# A helical minibinder against a LuxR-type helix-turn-helix domain

The target is an HTH luxR-type domain-containing protein from Raineyella sp., possibly a single domain of it.

Target sequence: MAVAGLSPRENDVYRRLLEGHSNKAIAEELVVSPRTVEGHVQRILAKLGLGSRAEVPAWHRDHVAVRPDAG

Starting binder, 81 residues: SIAASLVEFSKLGDRLRDELVARGVTDPAALDAFDDRVSALHDELKAALIAAGSDEERRRLVAEQVARLRRLYEEFLAAGQ

Structure prediction before any mutation:
């Protein structure tokens, strides 16, 4: 499920951040420059209120993975 | 190649974003909107290049999308004045 408030491209980048991929690796997969990825990372962090990419997995666990299809 | 064209397109987007900032377009919301629009153009170009049947058609599609990106830049520049 896509994270609310992130654009489609930002969601693509977000998922790779969860997997621990570097900006270079993400750029190769999405077929964009590494600078483009860095811009998306900064926008994602700002939108989620996070200070670093290292915080993304914990944020995901607390806001997405805990409740996406909770029965 | 298709990949080379897509990477070059994203580099142009990065350069035009830098130019917007250099010319005074610094509102984060405006820059976010520009980035979203560039990403959409990149997605469209990727789909078009994959569907294209010849290198000549691919060159035409790239040229058209580059023109759209430059018009987008001008739109955001004018709005930020």
């Amino acid at each position: 499920m896509a994270v609310a408030g992130l654009s489609p491209r930002e969601n693509d980048v977000y998922r790779r951040l969860l997997e621990g991929h570097s900006n270079k690796a993400i750029a190769e997969e999405l077929v964009v420059s590494p600078r483009t990825v860095e811009g998306h990372v900064q926008r994602i962090l700002a939108k989620l209120g996070l200070g670093s990419r290292a915080e993304v997995p914990a944020w995901h666990r607390d806001h997405v993975a805990v409740r996406p299809d909770a029965g | 190649s298709i990949a080379a064209s897509l990477v070059e397109f994203s580099k142009l987007g990065d350069r035009l974003r830098d130019e917007l900032v250099a010319r005074g377009v610094t509102d984060p919301a405006a820059l976010d909107a520009f980035d979203d629009r560039v990403s959409a153009l990149h997605d469209e170009l990727k789909a078009a290049l994959i569907a294209a049947g010849s290198d000549e058609e691919r060159r035409r599609l790239v040229a058209e999308q580059v023109a759209r990106l430059r018009r987008l830049y001008e739109e955001f520049l004018a709005a930020g004045q």

All structures and outcomes here are computed predictions, untested by experiment.

The starting design meets the target with two helices. On helix 1, Leu6, Val7, Ser10 and Lys11 lie along the target's Val31–Ser33 loop, while Asp14 and Asp18 reach the target's Arg35. On helix 2, Asp32 and Asp35 pair with the target's Arg43, and Ser39, His42 and Asp43 gather around the target's Arg9.

Each variant carries one swap in the binder and is compared with the working design, the best so far.

## Helix 1 and the target's loop

Problem: Is the serine 10 to methionine variant predicted to bind better or worse than the working design?

Solution: Much worse; predicted binding drops sharply. The binder's Ser10 sits against the target's Val32 and hydrogen bonds to the backbone of its Ser33. With methionine, no reliable binding arrangement emerges. The longer side chain probably lacks room, and it has no hydroxyl for that bond.

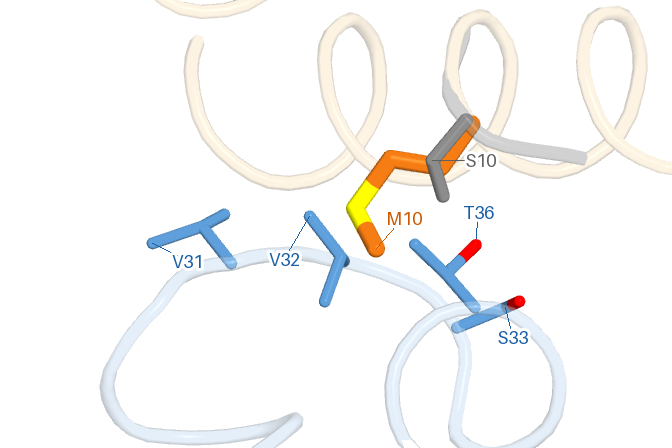
Serine 10 to methionine, overlaid on the earlier pose near the target's Val32 and Ser33, with the old side chain gray, the new one orange and target residues blue. Dashes in these pictures mark polar contacts in a single prediction; the text goes by what most predictions agree on, which may be fewer bonds.

Problem: What consequence does valine 7 to glutamine have for predicted binding?

Solution: It becomes weaker. Like the binder's Val7, glutamine touches the target's Val31 and Val32. It adds a hydrogen bond to the Val32 backbone, and the binder's Ser10 gains one to the target's Thr36. These gains apparently cannot make up for replacing a compact, nonpolar side chain on a greasy patch.

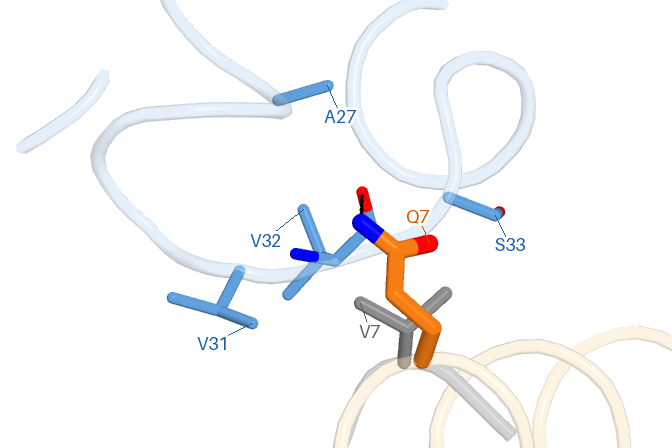
Valine 7 to glutamine, beside the target's Val31, Val32 and Ser33.

## Around the target's Val32 and Ser33

Problem: How does the histidine 42 to tyrosine variant fare against the working design?

Solution: It fares far worse in the prediction. The binder's His42 hydrogen bonds to the target's Arg9 and Val31 backbone while resting against Val32. The tyrosine variant cannot be placed with confidence. Histidine's ring nitrogens can both donate and accept hydrogen bonds, and the larger tyrosine probably cannot reproduce that geometry.

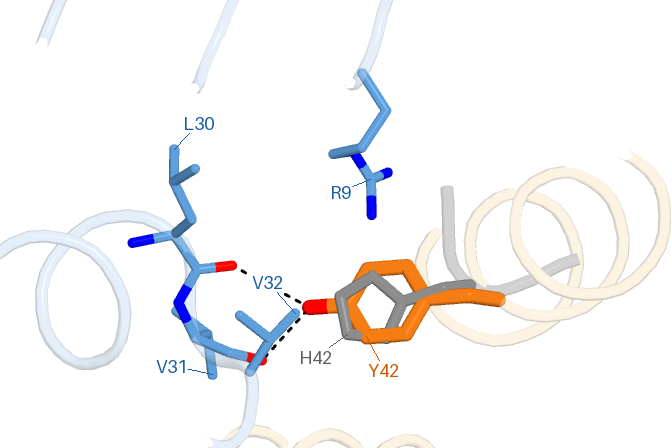
Histidine 42 to tyrosine, with the target's Arg9, Val31 and Val32.

Problem: Would aspartate 14 to lysine raise or lower predicted binding?

Solution: It lowers it greatly. The binder's Asp14 hydrogen bonds to the target's Ser33 and Thr36 and lies against its Arg35. Lysine leaves the complex without a dependable pose, plausibly because it cannot accept those bonds and brings positive charge next to an arginine.

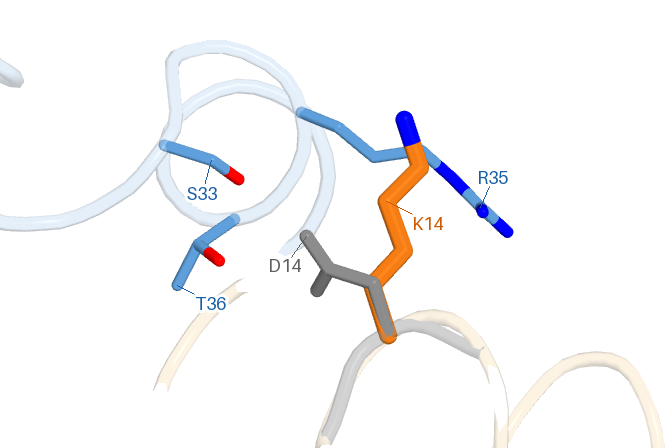
Aspartate 14 to lysine, overlaid on the earlier pose by the target's Ser33, Arg35 and Thr36.

Problem: What does serine 10 to lysine do to modelled binding?

Solution: It becomes far weaker. As with methionine, the variant finds no convincing position on the target. The two replacements differ in charge but are both long, which suggests that the space beside the target's Val32 and Ser33 suits only a small residue.

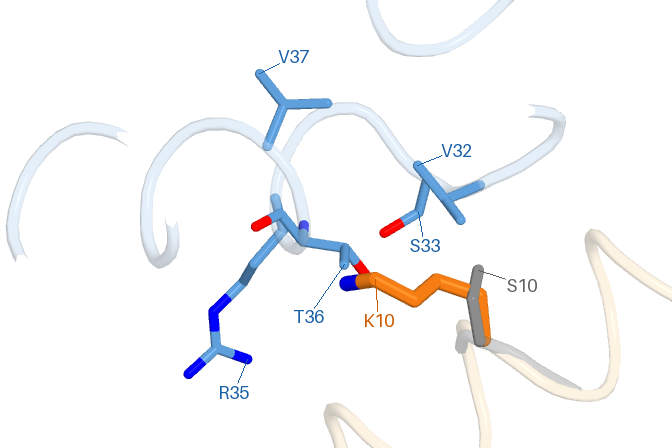
Serine 10 to lysine, overlaid on the earlier pose among the target's Val32, Ser33, Arg35 and Thr36.

## Helix 2 and the target's arginines

Problem: How does the aspartate 43 to proline variant compare with the working design?

Solution: It is predicted to fare worse. The binder's Asp43 forms a salt bridge with the target's Arg9, whereas proline only grazes that residue. Losing the charge pair is a likely cause, and proline may also strain helix 2 because it lacks a backbone amide hydrogen.

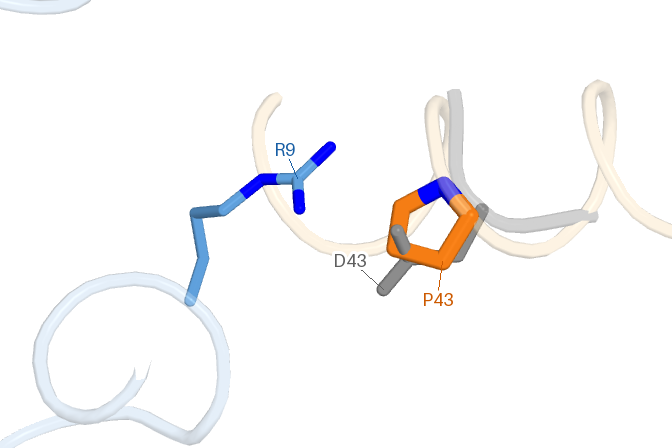
Aspartate 43 to proline, facing the target's Arg9.

Problem: Is the aspartate 35 to arginine variant expected to bind better or worse?

Solution: Better; predicted binding improves, and this variant becomes the working design. The binder's Asp35 forms a salt bridge with the target's Arg43. Arginine gives that up and places a like charge nearby, but it rests against the target's His40, while the binder's Asp36 gains a hydrogen bond to the target's Ser7. The new contacts may outweigh the loss, though charge alone would suggest the opposite result.

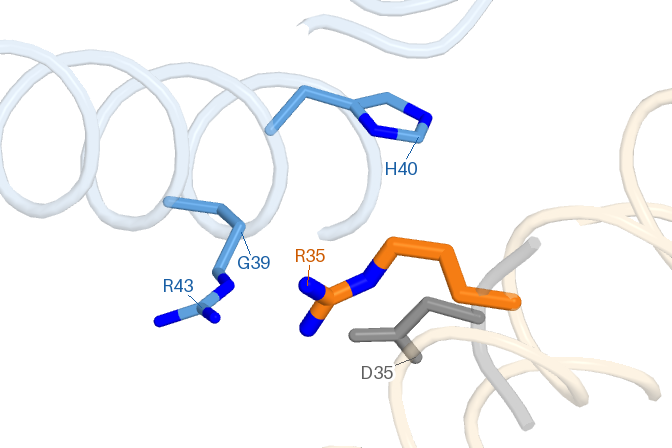
Aspartate 35 to arginine, with the target's Gly39, His40 and Arg43.

## Along the face of helix 1

Problem: What consequence does serine 10 to alanine have for computed binding?

Solution: It becomes weaker. Alanine keeps the contact with the target's Val32 but loses the hydrogen bond to the Ser33 backbone. The binder's Val7, which touches the target's Ser33 in the working design, loses that contact too. Small size seems insufficient here without the hydroxyl.

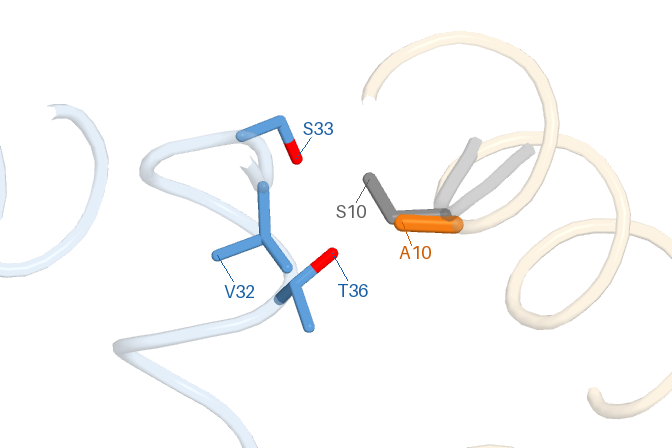
Serine 10 to alanine, beside the target's Val32, Ser33 and Thr36.

Problem: How does the lysine 11 to tyrosine variant fare?

Solution: It fares much worse in the prediction. The binder's Lys11 simply leans on the target's Ser33, yet tyrosine yields no trustworthy complex. A rigid ring may fit poorly where a flexible chain can bend aside, but so modest a contact does not readily explain so large a loss.

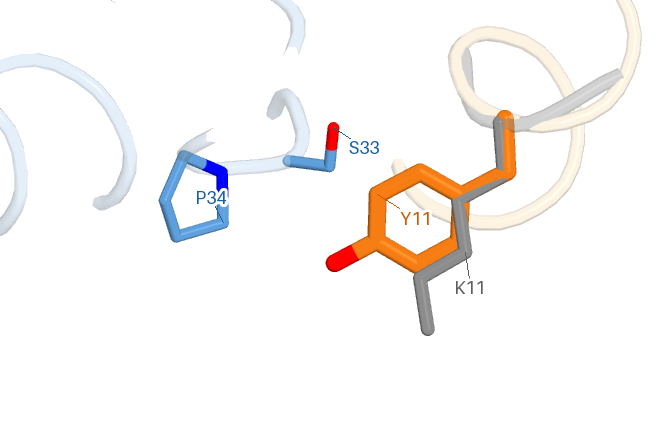
Lysine 11 to tyrosine, overlaid on the earlier pose near the target's Ser33 and Pro34.

Problem: Does valine 7 to methionine make for better or worse predicted binding?

Solution: Worse. Methionine retains valine's contacts with the target's Val31, Val32 and Ser33, and the binder's Arg35 now touches the target's Gly39. However, the binder's Lys11 loses contact with the target's Ser33, and its Asp14 no longer nestles against the target's Thr36. The longer side chain may disturb how helix 1 sits, even though it is nonpolar.

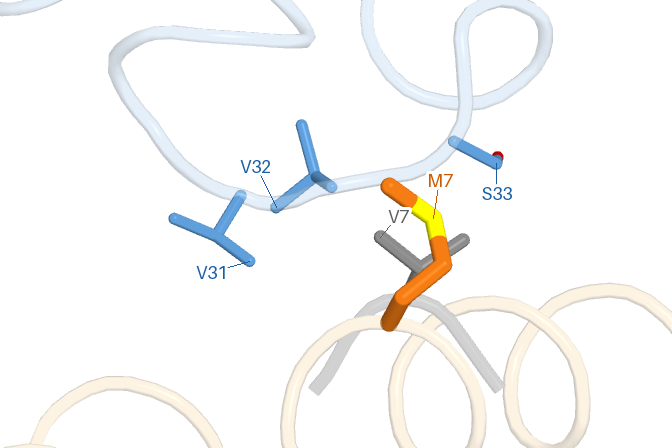
Valine 7 to methionine, against the target's Val31, Val32 and Ser33.

Problem: What effect does aspartate 14 to threonine have on modelled binding?

Solution: It becomes much weaker, and the binder's placement is left uncertain. Threonine is small and polar, but it lacks aspartate's reach and negative charge. Together with the lysine result, this suggests that the site formed by the target's Ser33, Arg35 and Thr36 favors a carboxylate.

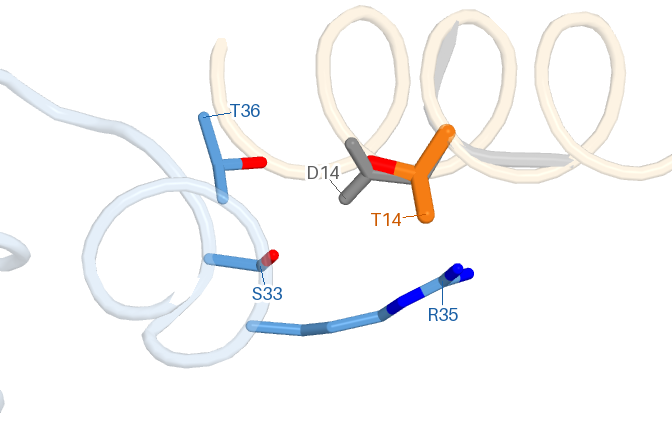
Aspartate 14 to threonine, overlaid on the earlier pose by the target's Ser33, Arg35 and Thr36.

Problem: How does the valine 7 to asparagine variant measure up to the working design?

Solution: It is predicted to fare far worse. Valine covers the target's Val31–Ser33 loop, while asparagine gives no credible docked structure. Asparagine is close in size but polar, and less suited to a helix. With glutamine and methionine also losing, the position seems to need both compactness and nonpolar character.

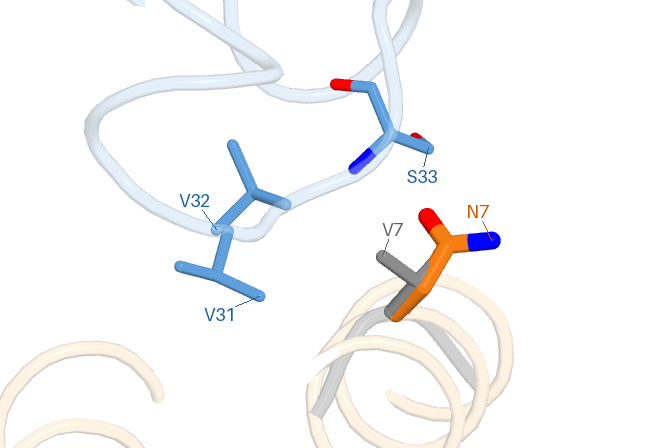
Valine 7 to asparagine, overlaid on the earlier pose at the target's Val31, Val32 and Ser33.

Problem: Is the leucine 6 to arginine variant predicted to bind better or worse?

Solution: Much worse. The binder's Leu6 lies against the target's Val31. Arginine keeps that contact and adds a hydrogen bond to the backbone of the target's Leu30, but the binder's Val7 loses touch with the target's Ser33. A charged side chain probably covers this nonpolar spot poorly, though the contacts alone do not explain the size of the drop.

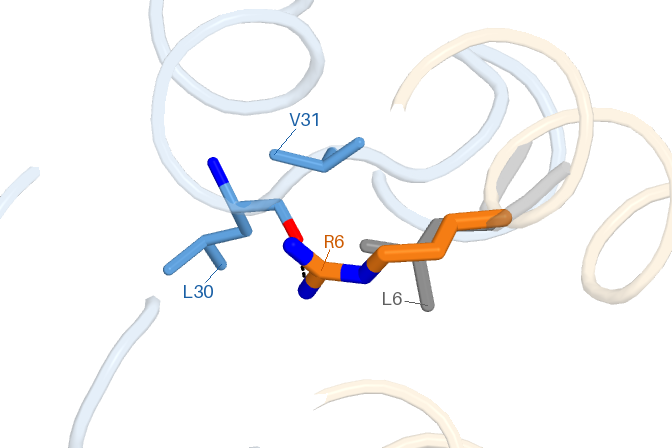
Leucine 6 to arginine, next to the target's Leu30 and Val31.

## Polar contacts across the interface

Problem: What consequence does serine 39 to aspartate have for predicted binding?

Solution: It becomes stronger, so this variant is the new working design, with the binder's Arg35 retained. The binder's Ser39 merely touches the target's Arg9. Aspartate keeps that contact and adds a salt bridge to Arg9 and a hydrogen bond to the target's His40. A carboxylate reaching both partners likely explains the gain, despite the binder's Asp36 losing its hydrogen bond to the target's Ser7.

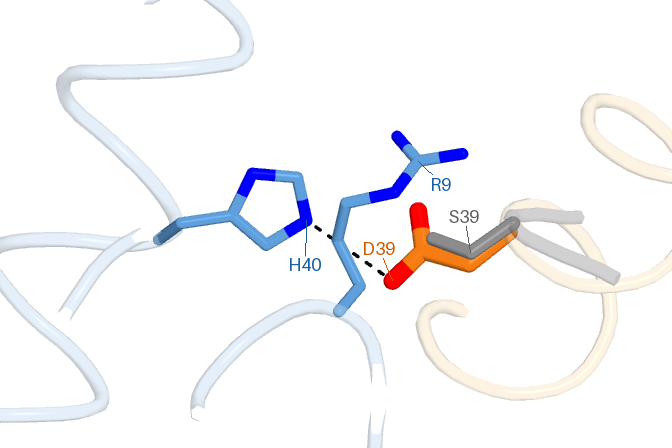
Serine 39 to aspartate, with the target's Arg9 and His40.

Problem: How does the aspartate 43 to leucine variant fare?

Solution: It fares worse in the prediction. Leucine touches the target's Arg9 but cannot form a salt bridge, and the binder's Asp39 loses its own bridge to that arginine. The binder's Asp14 picks up a hydrogen bond to the target's Ser33, apparently too little to compensate. Since leucine suits helices, the missing charge is the simplest explanation shared with proline.

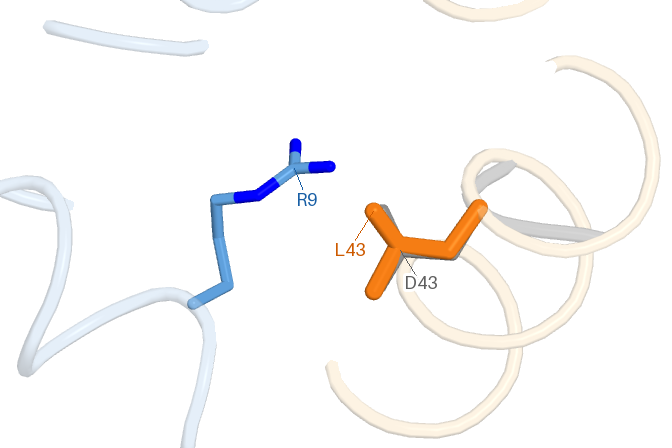
Aspartate 43 to leucine, facing the target's Arg9.

Problem: Would the aspartate 32 to glutamate variant be expected to bind better or worse?

Solution: Worse; predicted binding drops. Both side chains form salt bridges with the target's Arg43 and Lys47, and both sit near the like charge of its Glu10. The binder's Asp14 also gains a hydrogen bond to the target's Ser33. These contacts do not explain the loss, though glutamate's extra flexibility may carry a cost.

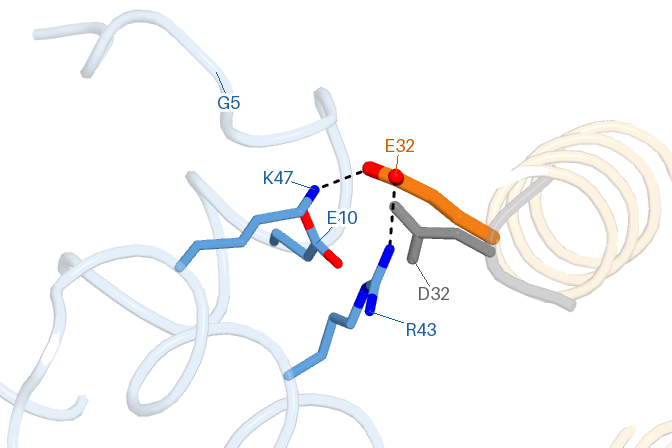
Aspartate 32 to glutamate, among the target's Glu10, Arg43 and Lys47.

Problem: With the binder's Asp39 in place, what does serine 10 to alanine do to predicted binding?

Solution: It again becomes weaker. Alanine still touches the target's Val32, but the hydrogen bond to the Ser33 backbone disappears, as does the contact between the binder's Val7 and the target's Ser33. The same pattern in both backgrounds strengthens the case for the hydroxyl.

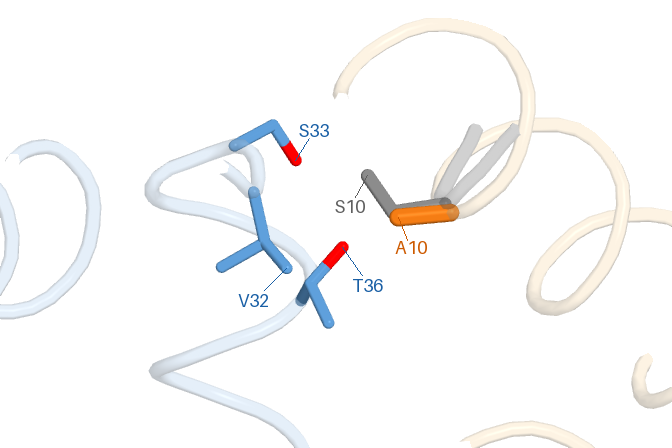
Serine 10 to alanine, with the target's Val32, Ser33 and Thr36.

Problem: How does the aspartate 39 to glutamate variant compare with the working design?

Solution: It is predicted to fare far worse. Glutamate touches the target's Arg9 and His40 and keeps the hydrogen bond to His40, but loses the salt bridge to Arg9. Elsewhere, the binder's Asp14 gains a hydrogen bond to the target's Ser33, and its Asp36 is no longer close to the target's Glu10. Neither rescues the variant, whose longer side chain probably puts the charge in the wrong place.

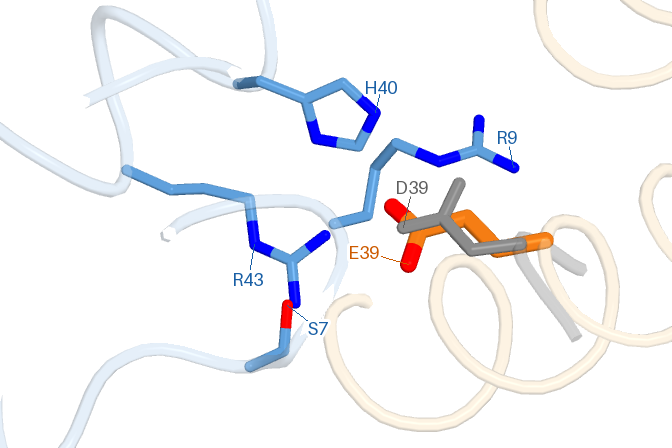
Aspartate 39 to glutamate, with the target's Arg9, His40 and Arg43.

## What this target wants from a binder

The best design overall carries aspartate 35 to arginine and serine 39 to aspartate. It is predicted to bind far better than the starting design, with a confidently modelled interface.

Final sequence: SIAASLVEFSKLGDRLRDELVARGVTDPAALDAFRDRVDALHDELKAALIAAGSDEERRRLVAEQVARLRRLYEEFLAAGQ

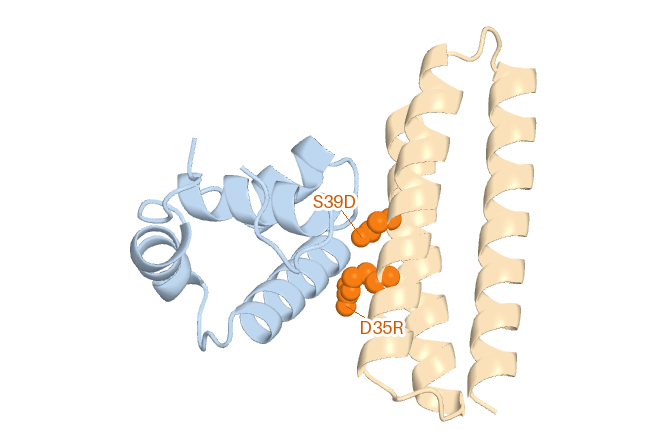
The final complex, with the target pale blue, the binder pale orange and the side chains that differ from the start as orange spheres.

On the binder's helix 1, the predictions favor nonpolar Leu6 and compact Val7 over the target's Val31–Ser33 loop, a small hydroxyl-bearing Ser10 at that loop's backbone, and flexible Lys11 alongside. They also favor Asp14 beside the target's Arg35 and Thr36. The binder's Asp18 pairs with that arginine too, but no variant tests it.

On helix 2, they favor Asp39, His42 and Asp43 around the target's Arg9, and Asp32 facing the target's Arg43 and Lys47. At binder position 35, arginine lying against the target's Gly39 and His40 is preferred to aspartate, despite the nearby positive charge.

The predictions argue against long side chains at binder position 10, polar or longer ones at 7, arginine at 6, tyrosine at 11 or 42, removing the acid at 14 or 43, and lengthening aspartate to glutamate at 32 or 39. An added hydrogen bond is not enough by itself: the favored side chains match the target in length and shape as well as chemistry.